Nanobody variants against a DUF2191 domain-containing protein

The target is a DUF2191 domain-containing protein from Bdellovibrionota, or possibly one domain of it: MQDHIPPQPANSFRITLDLMRAERRLDAILLQAIKAQSENLTLREISRTAFKELFASGKIQIKGQNATPSSGLARGITYVDILGFKQK

The starting binder is a nanobody of 122 residues: EVQLVESGGRLVRTGGSLRLSCAASGFTVSDYRMGWFRQAPGKEREVVAAIGSIIGSTWHADSVKGRFTISRDNAKNTVYLQMNSLKPEDTAVYYCAAFRLRYVHSGTFDYWGQGTQVTVSS

Predicted starting complex, target first:
Amino acid sequence: MQDHIPPQPANSFRITLDLMRAERRLDAILLQAIKAQSENLTLREISRTAFKELFASGKIQIKGQNATPSSGLARGITYVDILGFKQK
Amino acid sequence: EVQLVESGGRLVRTGGSLRLSCAASGFTVSDYRMGWFRQAPGKEREVVAAIGSIIGSTWHADSVKGRFTISRDNAKNTVYLQMNSLKPEDTAVYYCAAFRLRYVHSGTFDYWGQGTQVTVSS
Repeated sequence: MQDHIPPQPANSFRITLDLMRAERRLDAILLQAIKAQSENLTLREISRTAFKELFASGKIQIKGQNATPSSGLARGITYVDILGFKQK
Repeated sequence: EVQLVESGGRLVRTGGSLRLSCAASGFTVSDYRMGWFRQAPGKEREVVAAIGSIIGSTWHADSVKGRFTISRDNAKNTVYLQMNSLKPEDTAVYYCAAFRLRYVHSGTFDYWGQGTQVTVSS
């Protein structure tokens, strides 16, 4: 169970959140991670409006399920898949 | 080739401050969980502080919380440990270590530095 990494959807960019404590809001943490990574520079430059639309249109998923901006995150590793962006 | 090189360890008096540096090459530090460990003579190696990949969520052991601060400078590919209010029991060899989350099971750190000696005199 702890060793299982969820399958990554096709045509998506996966962000791995490595949290040393629980966090209250997925949107805040995810935006920080998007701005901090260098693997997909188009994604890094996403506007706040476009970022909100990713949630509204179901493009942000955890374990294949749509995530909401206000979702809490547990301490540990969470894989967040952003549909419509390429890995690499 | 992957390397972690610690520096900054020296003799300091009780109550003093010291900053350790861990310069990394061969990988990008922000892609890894990074940690500082220490080992005193005759004791087991213990984790002192850690910083998570990407956003840099931090954690500190209770024995050093409020006195030590882990940080990261991505432009210099370097991790730091700021050590304040030092005590004789902080005397140890301090190690920097890295753990790659994308390719490894949960478990041990993948890469280790050679260590830097910190000695706190009374």

Numbering runs sequentially along each chain, not by an antibody scheme. All structures, and all judgments of stronger, weaker or unchanged binding, are computed rather than measured.

The site joins the target's strand residues D18 and I77, its loop residues L19 and M20, and a helix bearing I29, Q32 and A33. Of the nanobody's three binding loops, CDR1 pairs R33 with the acidic D18, CDR2 reaches from the helix to M20, and CDR3 rests L101 on the strands. Each trial makes replacements in the incumbent, the best design so far.

Trial 1 makes I54L in CDR2, and the variant is predicted to bind more avidly than the starting design. Isoleucine lies against A33 of the target helix, whereas leucine meets A36 and Q37, a turn farther along. The two are equal in size but branch at different carbons, so shape probably explains the gain. L54 is carried forward.

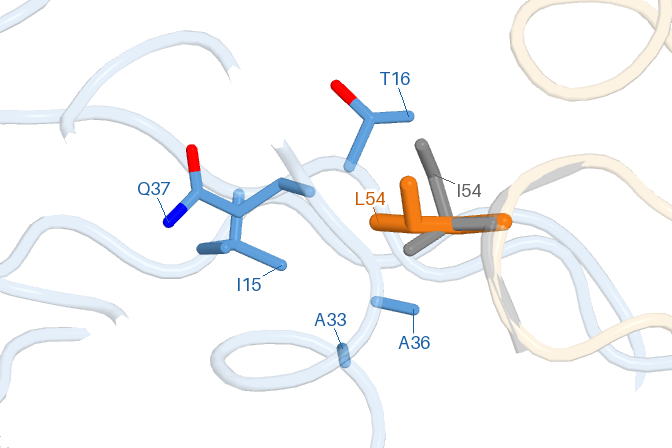
I54L is shown near target A33, A36 and Q37, with the old side chain gray, the new one orange and target residues blue. These views use one predicted model apiece and draw its polar contacts as dashes; the text counts only contacts that most of the models share.

If R33H/G52S is made, as in trial 2, binding is expected to be far poorer. In the incumbent, R33 forms a salt bridge with target D18 and leans on M20, while G52 in CDR2 grazes both. The variant cannot be placed reliably on the target. Histidine is shorter than arginine and mostly uncharged, and serine may crowd the space beside glycine, so either could be responsible.

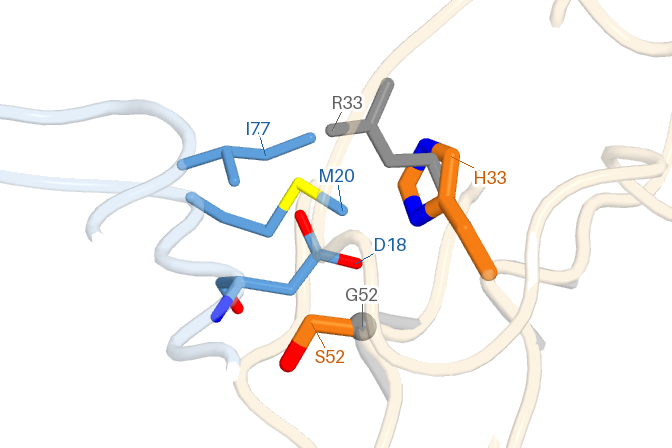
R33H/G52S is overlaid on the incumbent's pose beside target D18, M20 and I77.

In trial 3, the binder with L101F/S106K in CDR3 is predicted to roughly match the incumbent. Phenylalanine covers target D18 and I77 as leucine does, and neither residue at 106 holds a lasting contact. The ring apparently fits without finding new partners, and the incumbent stays.

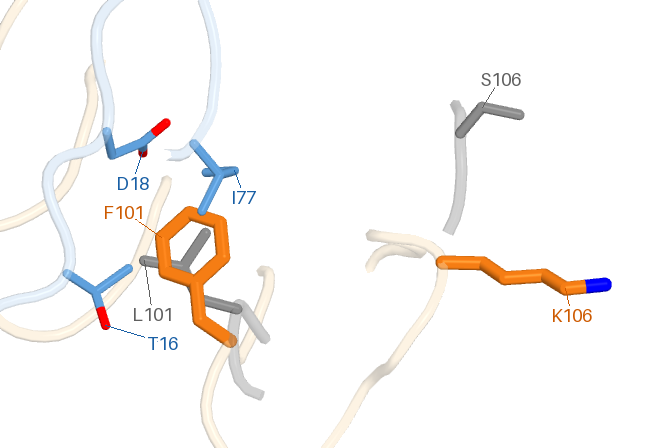
L101F/S106K is shown with target T16, D18 and I77.

Trial 4 builds L54F from the incumbent, giving a much weaker predicted binder. Leucine fits against target A36 and Q37, but with phenylalanine no dependable binding arrangement emerges. Both are hydrophobic, which suggests that the ring is too large or rigid for this spot on the helix.

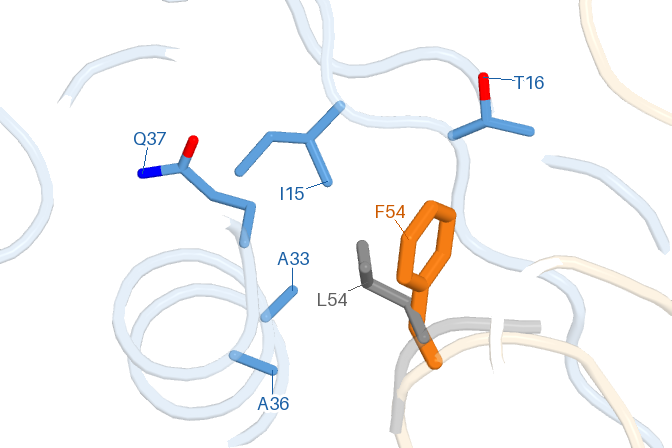
L54F is shown near target A33, A36 and Q37.

The R33F/I55M variant of trial 5 is expected to bind far less avidly than the incumbent, and its placement is uncertain. Phenylalanine cannot reproduce the salt bridge to target D18. Methionine puts a flexible chain where the branched I55 of CDR2 nestles against target I29, Q32 and A33. The two effects cannot be separated here.

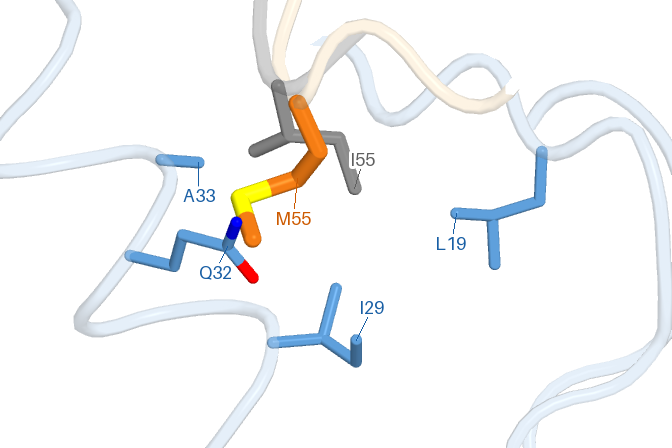
I55M is overlaid on the incumbent's pose beside target L19, I29, Q32 and A33.

With L54Y/S57W, in trial 6, binding is predicted to be much poorer. Tyrosine again brings a ring to the position facing target A36 and Q37. Tryptophan replaces a small CDR2 serine that sits against target L19 and M20 and hydrogen-bonds to the M20 backbone. Crowding is plausible at either position, though there is no trustworthy complex to inspect.

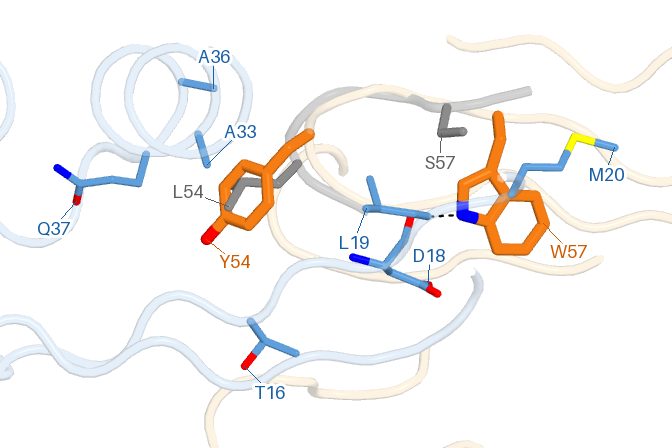
L54Y/S57W is shown with target L19, M20, A36 and Q37.

In trial 7, the binder with A50R is expected to perform about as well as the incumbent. This CDR2 alanine only brushes target M20, while arginine lies against it, presumably using the hydrocarbon part of its side chain. The fuller contact brings no evident benefit, and A50 stays.

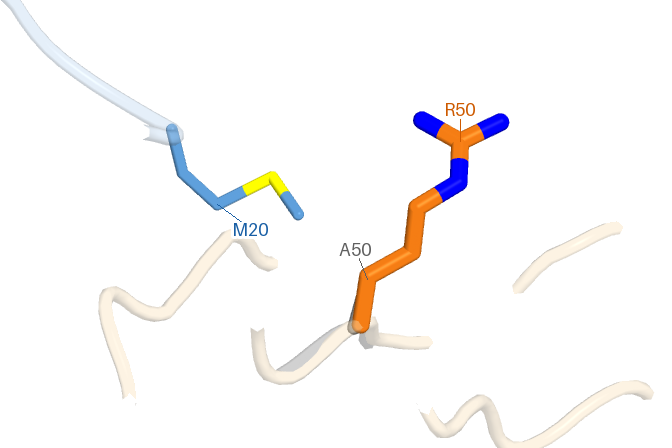
A50R is shown beside target M20.

Trial 8 builds R33H/T58V, which is computed to be by far the weaker binder. No reliable complex results. T58 in CDR2 only skims target M20 and R21, so loss of the R33 salt bridge to target D18 is the more obvious suspect. Every variant lacking R33 so far fares badly, but each also carries a second replacement.

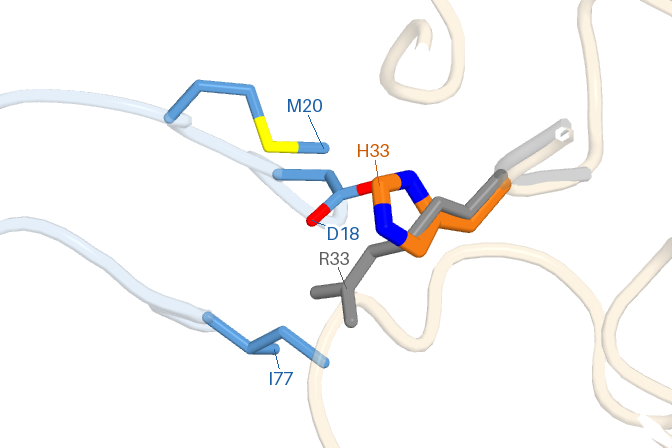
R33H is overlaid on the incumbent's pose beside target D18, M20 and I77.

The S53R/I55N variant of trial 9 is predicted to bind much less avidly than the incumbent. In CDR2, S53 makes a backbone hydrogen bond to target D18, and I55 covers the helix around target I29. The variant's contacts are uncertain, but a bulky arginine could shift the loop, and polar asparagine seems a poor substitute on a largely hydrophobic patch.

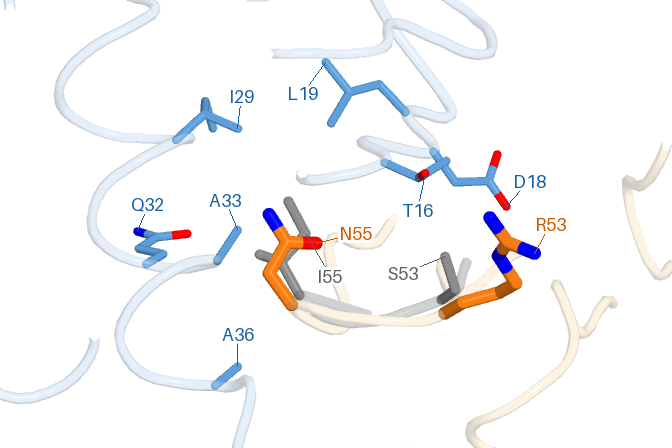
S53R/I55N is shown with target D18, I29, Q32 and A33.

If S57V is made alone, as in trial 10, binding is expected to be far poorer. Serine tucks against target L19 and M20 and bonds to the M20 backbone, whereas the valine variant finds no convincing fit. Valine adds a branch and lacks a hydroxyl, so crowding, a lost hydrogen bond or both may be at work.

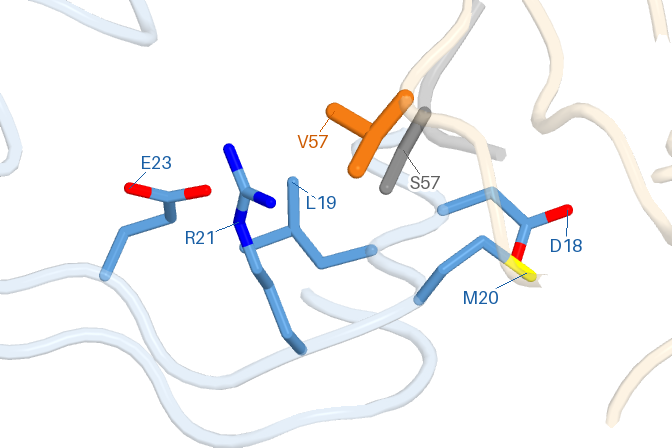
S57V is shown near target L19, M20 and R21.

In trial 11, the binder with G52F is predicted to underperform the incumbent by a wide margin. Glycine makes only glancing contact with target D18 and M20, and the variant cannot be positioned with confidence. Light contact need not mean spare room: glycine may be what lets CDR2 approach closely or keep its shape.

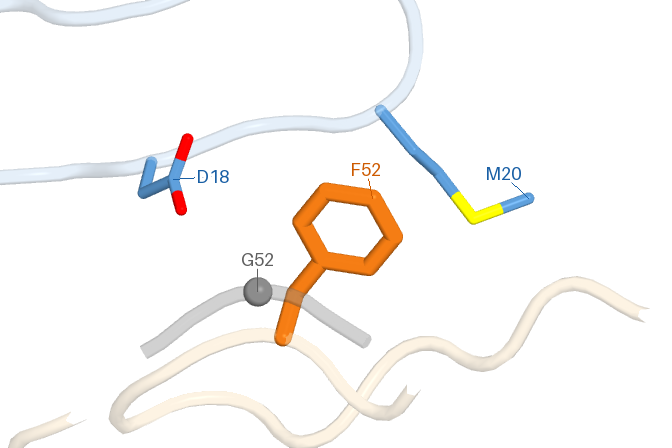
G52F is shown beside target D18 and M20.

Trial 12 builds S30I/R102K, and the variant is predicted to be the stronger binder. S30 in CDR1 has no consistent partner, but isoleucine reaches target A36, extending hydrophobic coverage of the helix. In CDR3, R102 grazes target I5, while lysine also comes within reach of the oppositely charged E39. Either replacement could supply the gain, and both are carried forward.

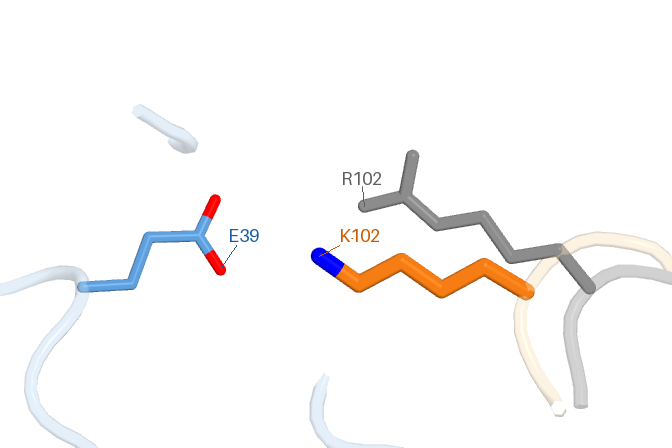
R102K is shown beside target E39.

The I51Y/S57A variant of trial 13 is expected to bind far less avidly than the new incumbent. I51 in CDR2 has little contact with target M20, S57 bonds to its backbone, and the variant has no well-defined placement. Alanine removes the hydroxyl without adding bulk, which hints that the bond matters, although tyrosine could independently disturb the loop.

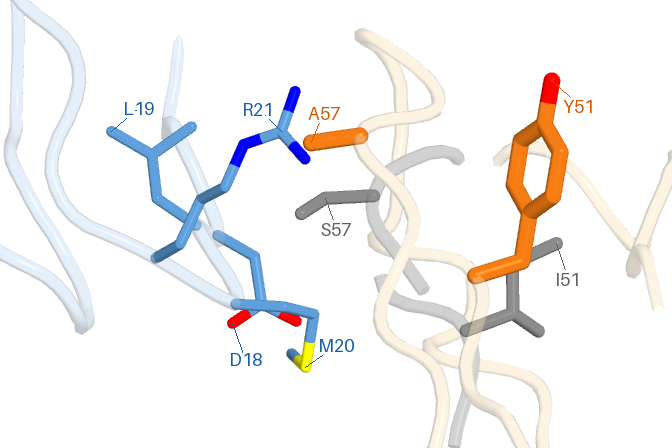
I51Y/S57A is shown with target D18, L19, M20 and R21.

If A50V/V104P is made, as in trial 14, binding is predicted to be better. In this incumbent A50 already rests against target M20, and valine keeps that contact with more hydrophobic surface. In CDR3, V104 brushes target D3 and Y79, while proline brushes I5 instead. A snugger fit at M20 or a stiffer CDR3 might help, but the contacts do not settle which. Both replacements join the incumbent.

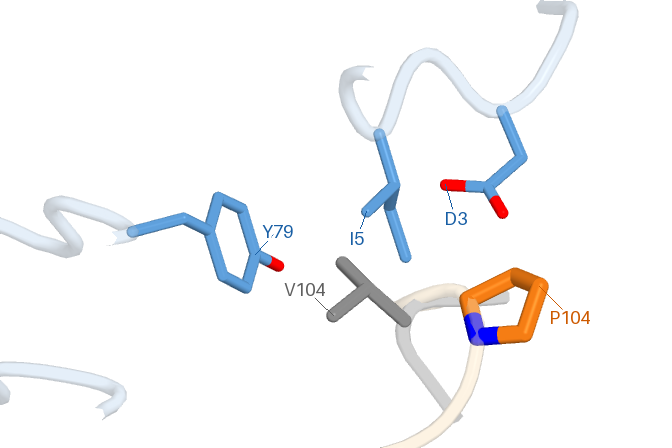
V104P is shown with target D3, I5 and Y79.

In trial 15, the binder with V50Y/P104D is expected to underperform the incumbent. Tyrosine still meets target M20, while aspartate loses proline's light touch on target I5. The binder's H105 gains contact with target I5 and Y79, including a hydrogen bond to Y79, so the contacts alone do not explain the decline. Extra bulk at 50 or a looser CDR3 may outweigh those gains.

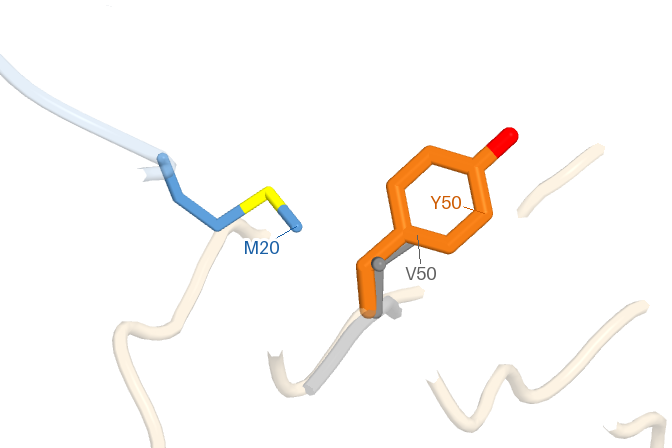
V50Y is shown beside target M20.

Trial 16 builds V50Y/S57Y, which is modelled as much the weaker binder. Y57 touches target L19, M20 and E23, and hydrogen-bonds to E23 in place of the M20 backbone. Y50 scarcely reaches M20, and the binder's W59 loses its hold on that residue. The binder's L101 gains contact with target T16 and a backbone hydrogen bond to Y79, but these seem not to repay the disruption around M20.

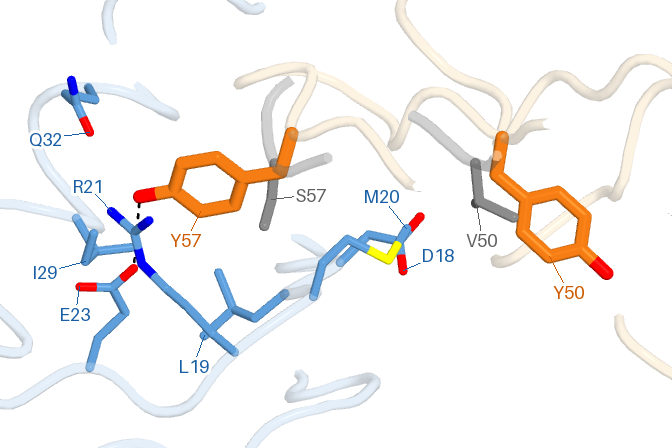
V50Y/S57Y is shown with target L19, M20 and E23.

The S57W variant of trial 17 is expected to bind far less avidly than the incumbent. Tryptophan lies against target D18, L19 and M20, and bonds to the backbone of D18 instead of M20. The binder's R33 and V50 both lose their packing against M20. The large ring apparently makes its own contacts at its neighbours' expense.

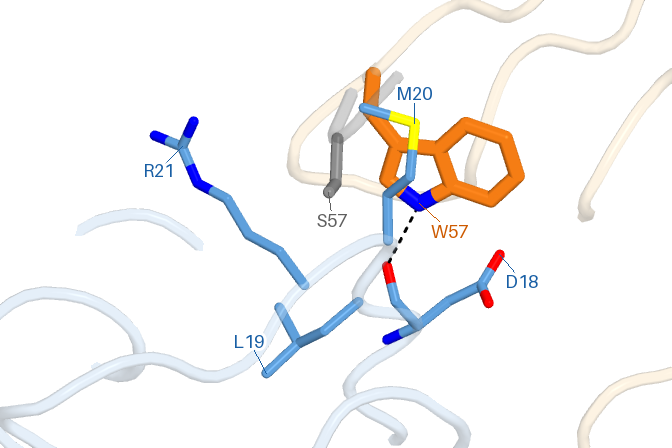
S57W is shown with target D18, L19, M20 and R21.

The best design overall is the incumbent from trial 14, which carries S30I/A50V/I54L/R102K/V104P and is predicted to bind far better than the start. In its confidently modelled complex, K102 forms a salt bridge with target E39, and H105 rests on target I77.

Its sequence is: EVQLVESGGRLVRTGGSLRLSCAASGFTVIDYRMGWFRQAPGKEREVVAVIGSLIGSTWHADSVKGRFTISRDNAKNTVYLQMNSLKPEDTAVYYCAAFRLKYPHSGTFDYWGQGTQVTVSS

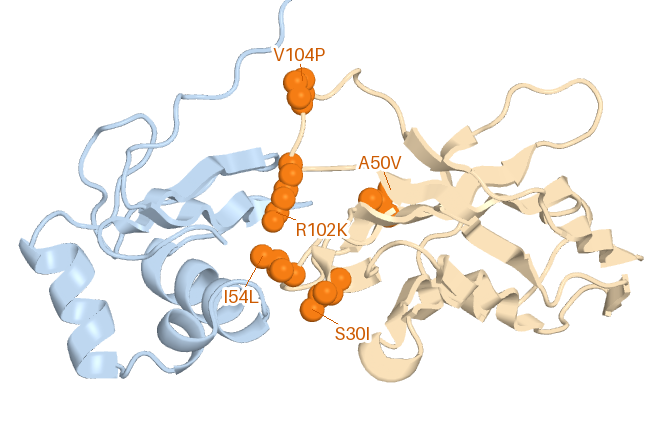
The final complex is shown with the target pale blue, the binder pale orange and side chains that differ from the start as orange spheres.

The predictions favor a binder that surrounds target M20 and satisfies nearby D18. Binder residues R33, V50, S57 and W59 enclose the methionine, while the charge of R33 and a backbone hydrogen bond from S53 engage the aspartate. Along the target helix, the predictions favor medium-sized aliphatic side chains, as in the binder's I30, L54 and I55. In CDR3, leucine or phenylalanine at 101 covers target I77, and K102 and P104 are worth keeping, though like I30 and V50 their benefit is seen only in paired replacements.

The clearest things to avoid are phenylalanine at binder positions 52 and 54, and valine or a large ring in place of the small, hydrogen-bonding S57. Paired replacements also argue, less directly, against giving up R33 or I55 and against tyrosine at 50. The predictions favor modest adjustments of shape that leave the contacts at target D18 and M20 intact.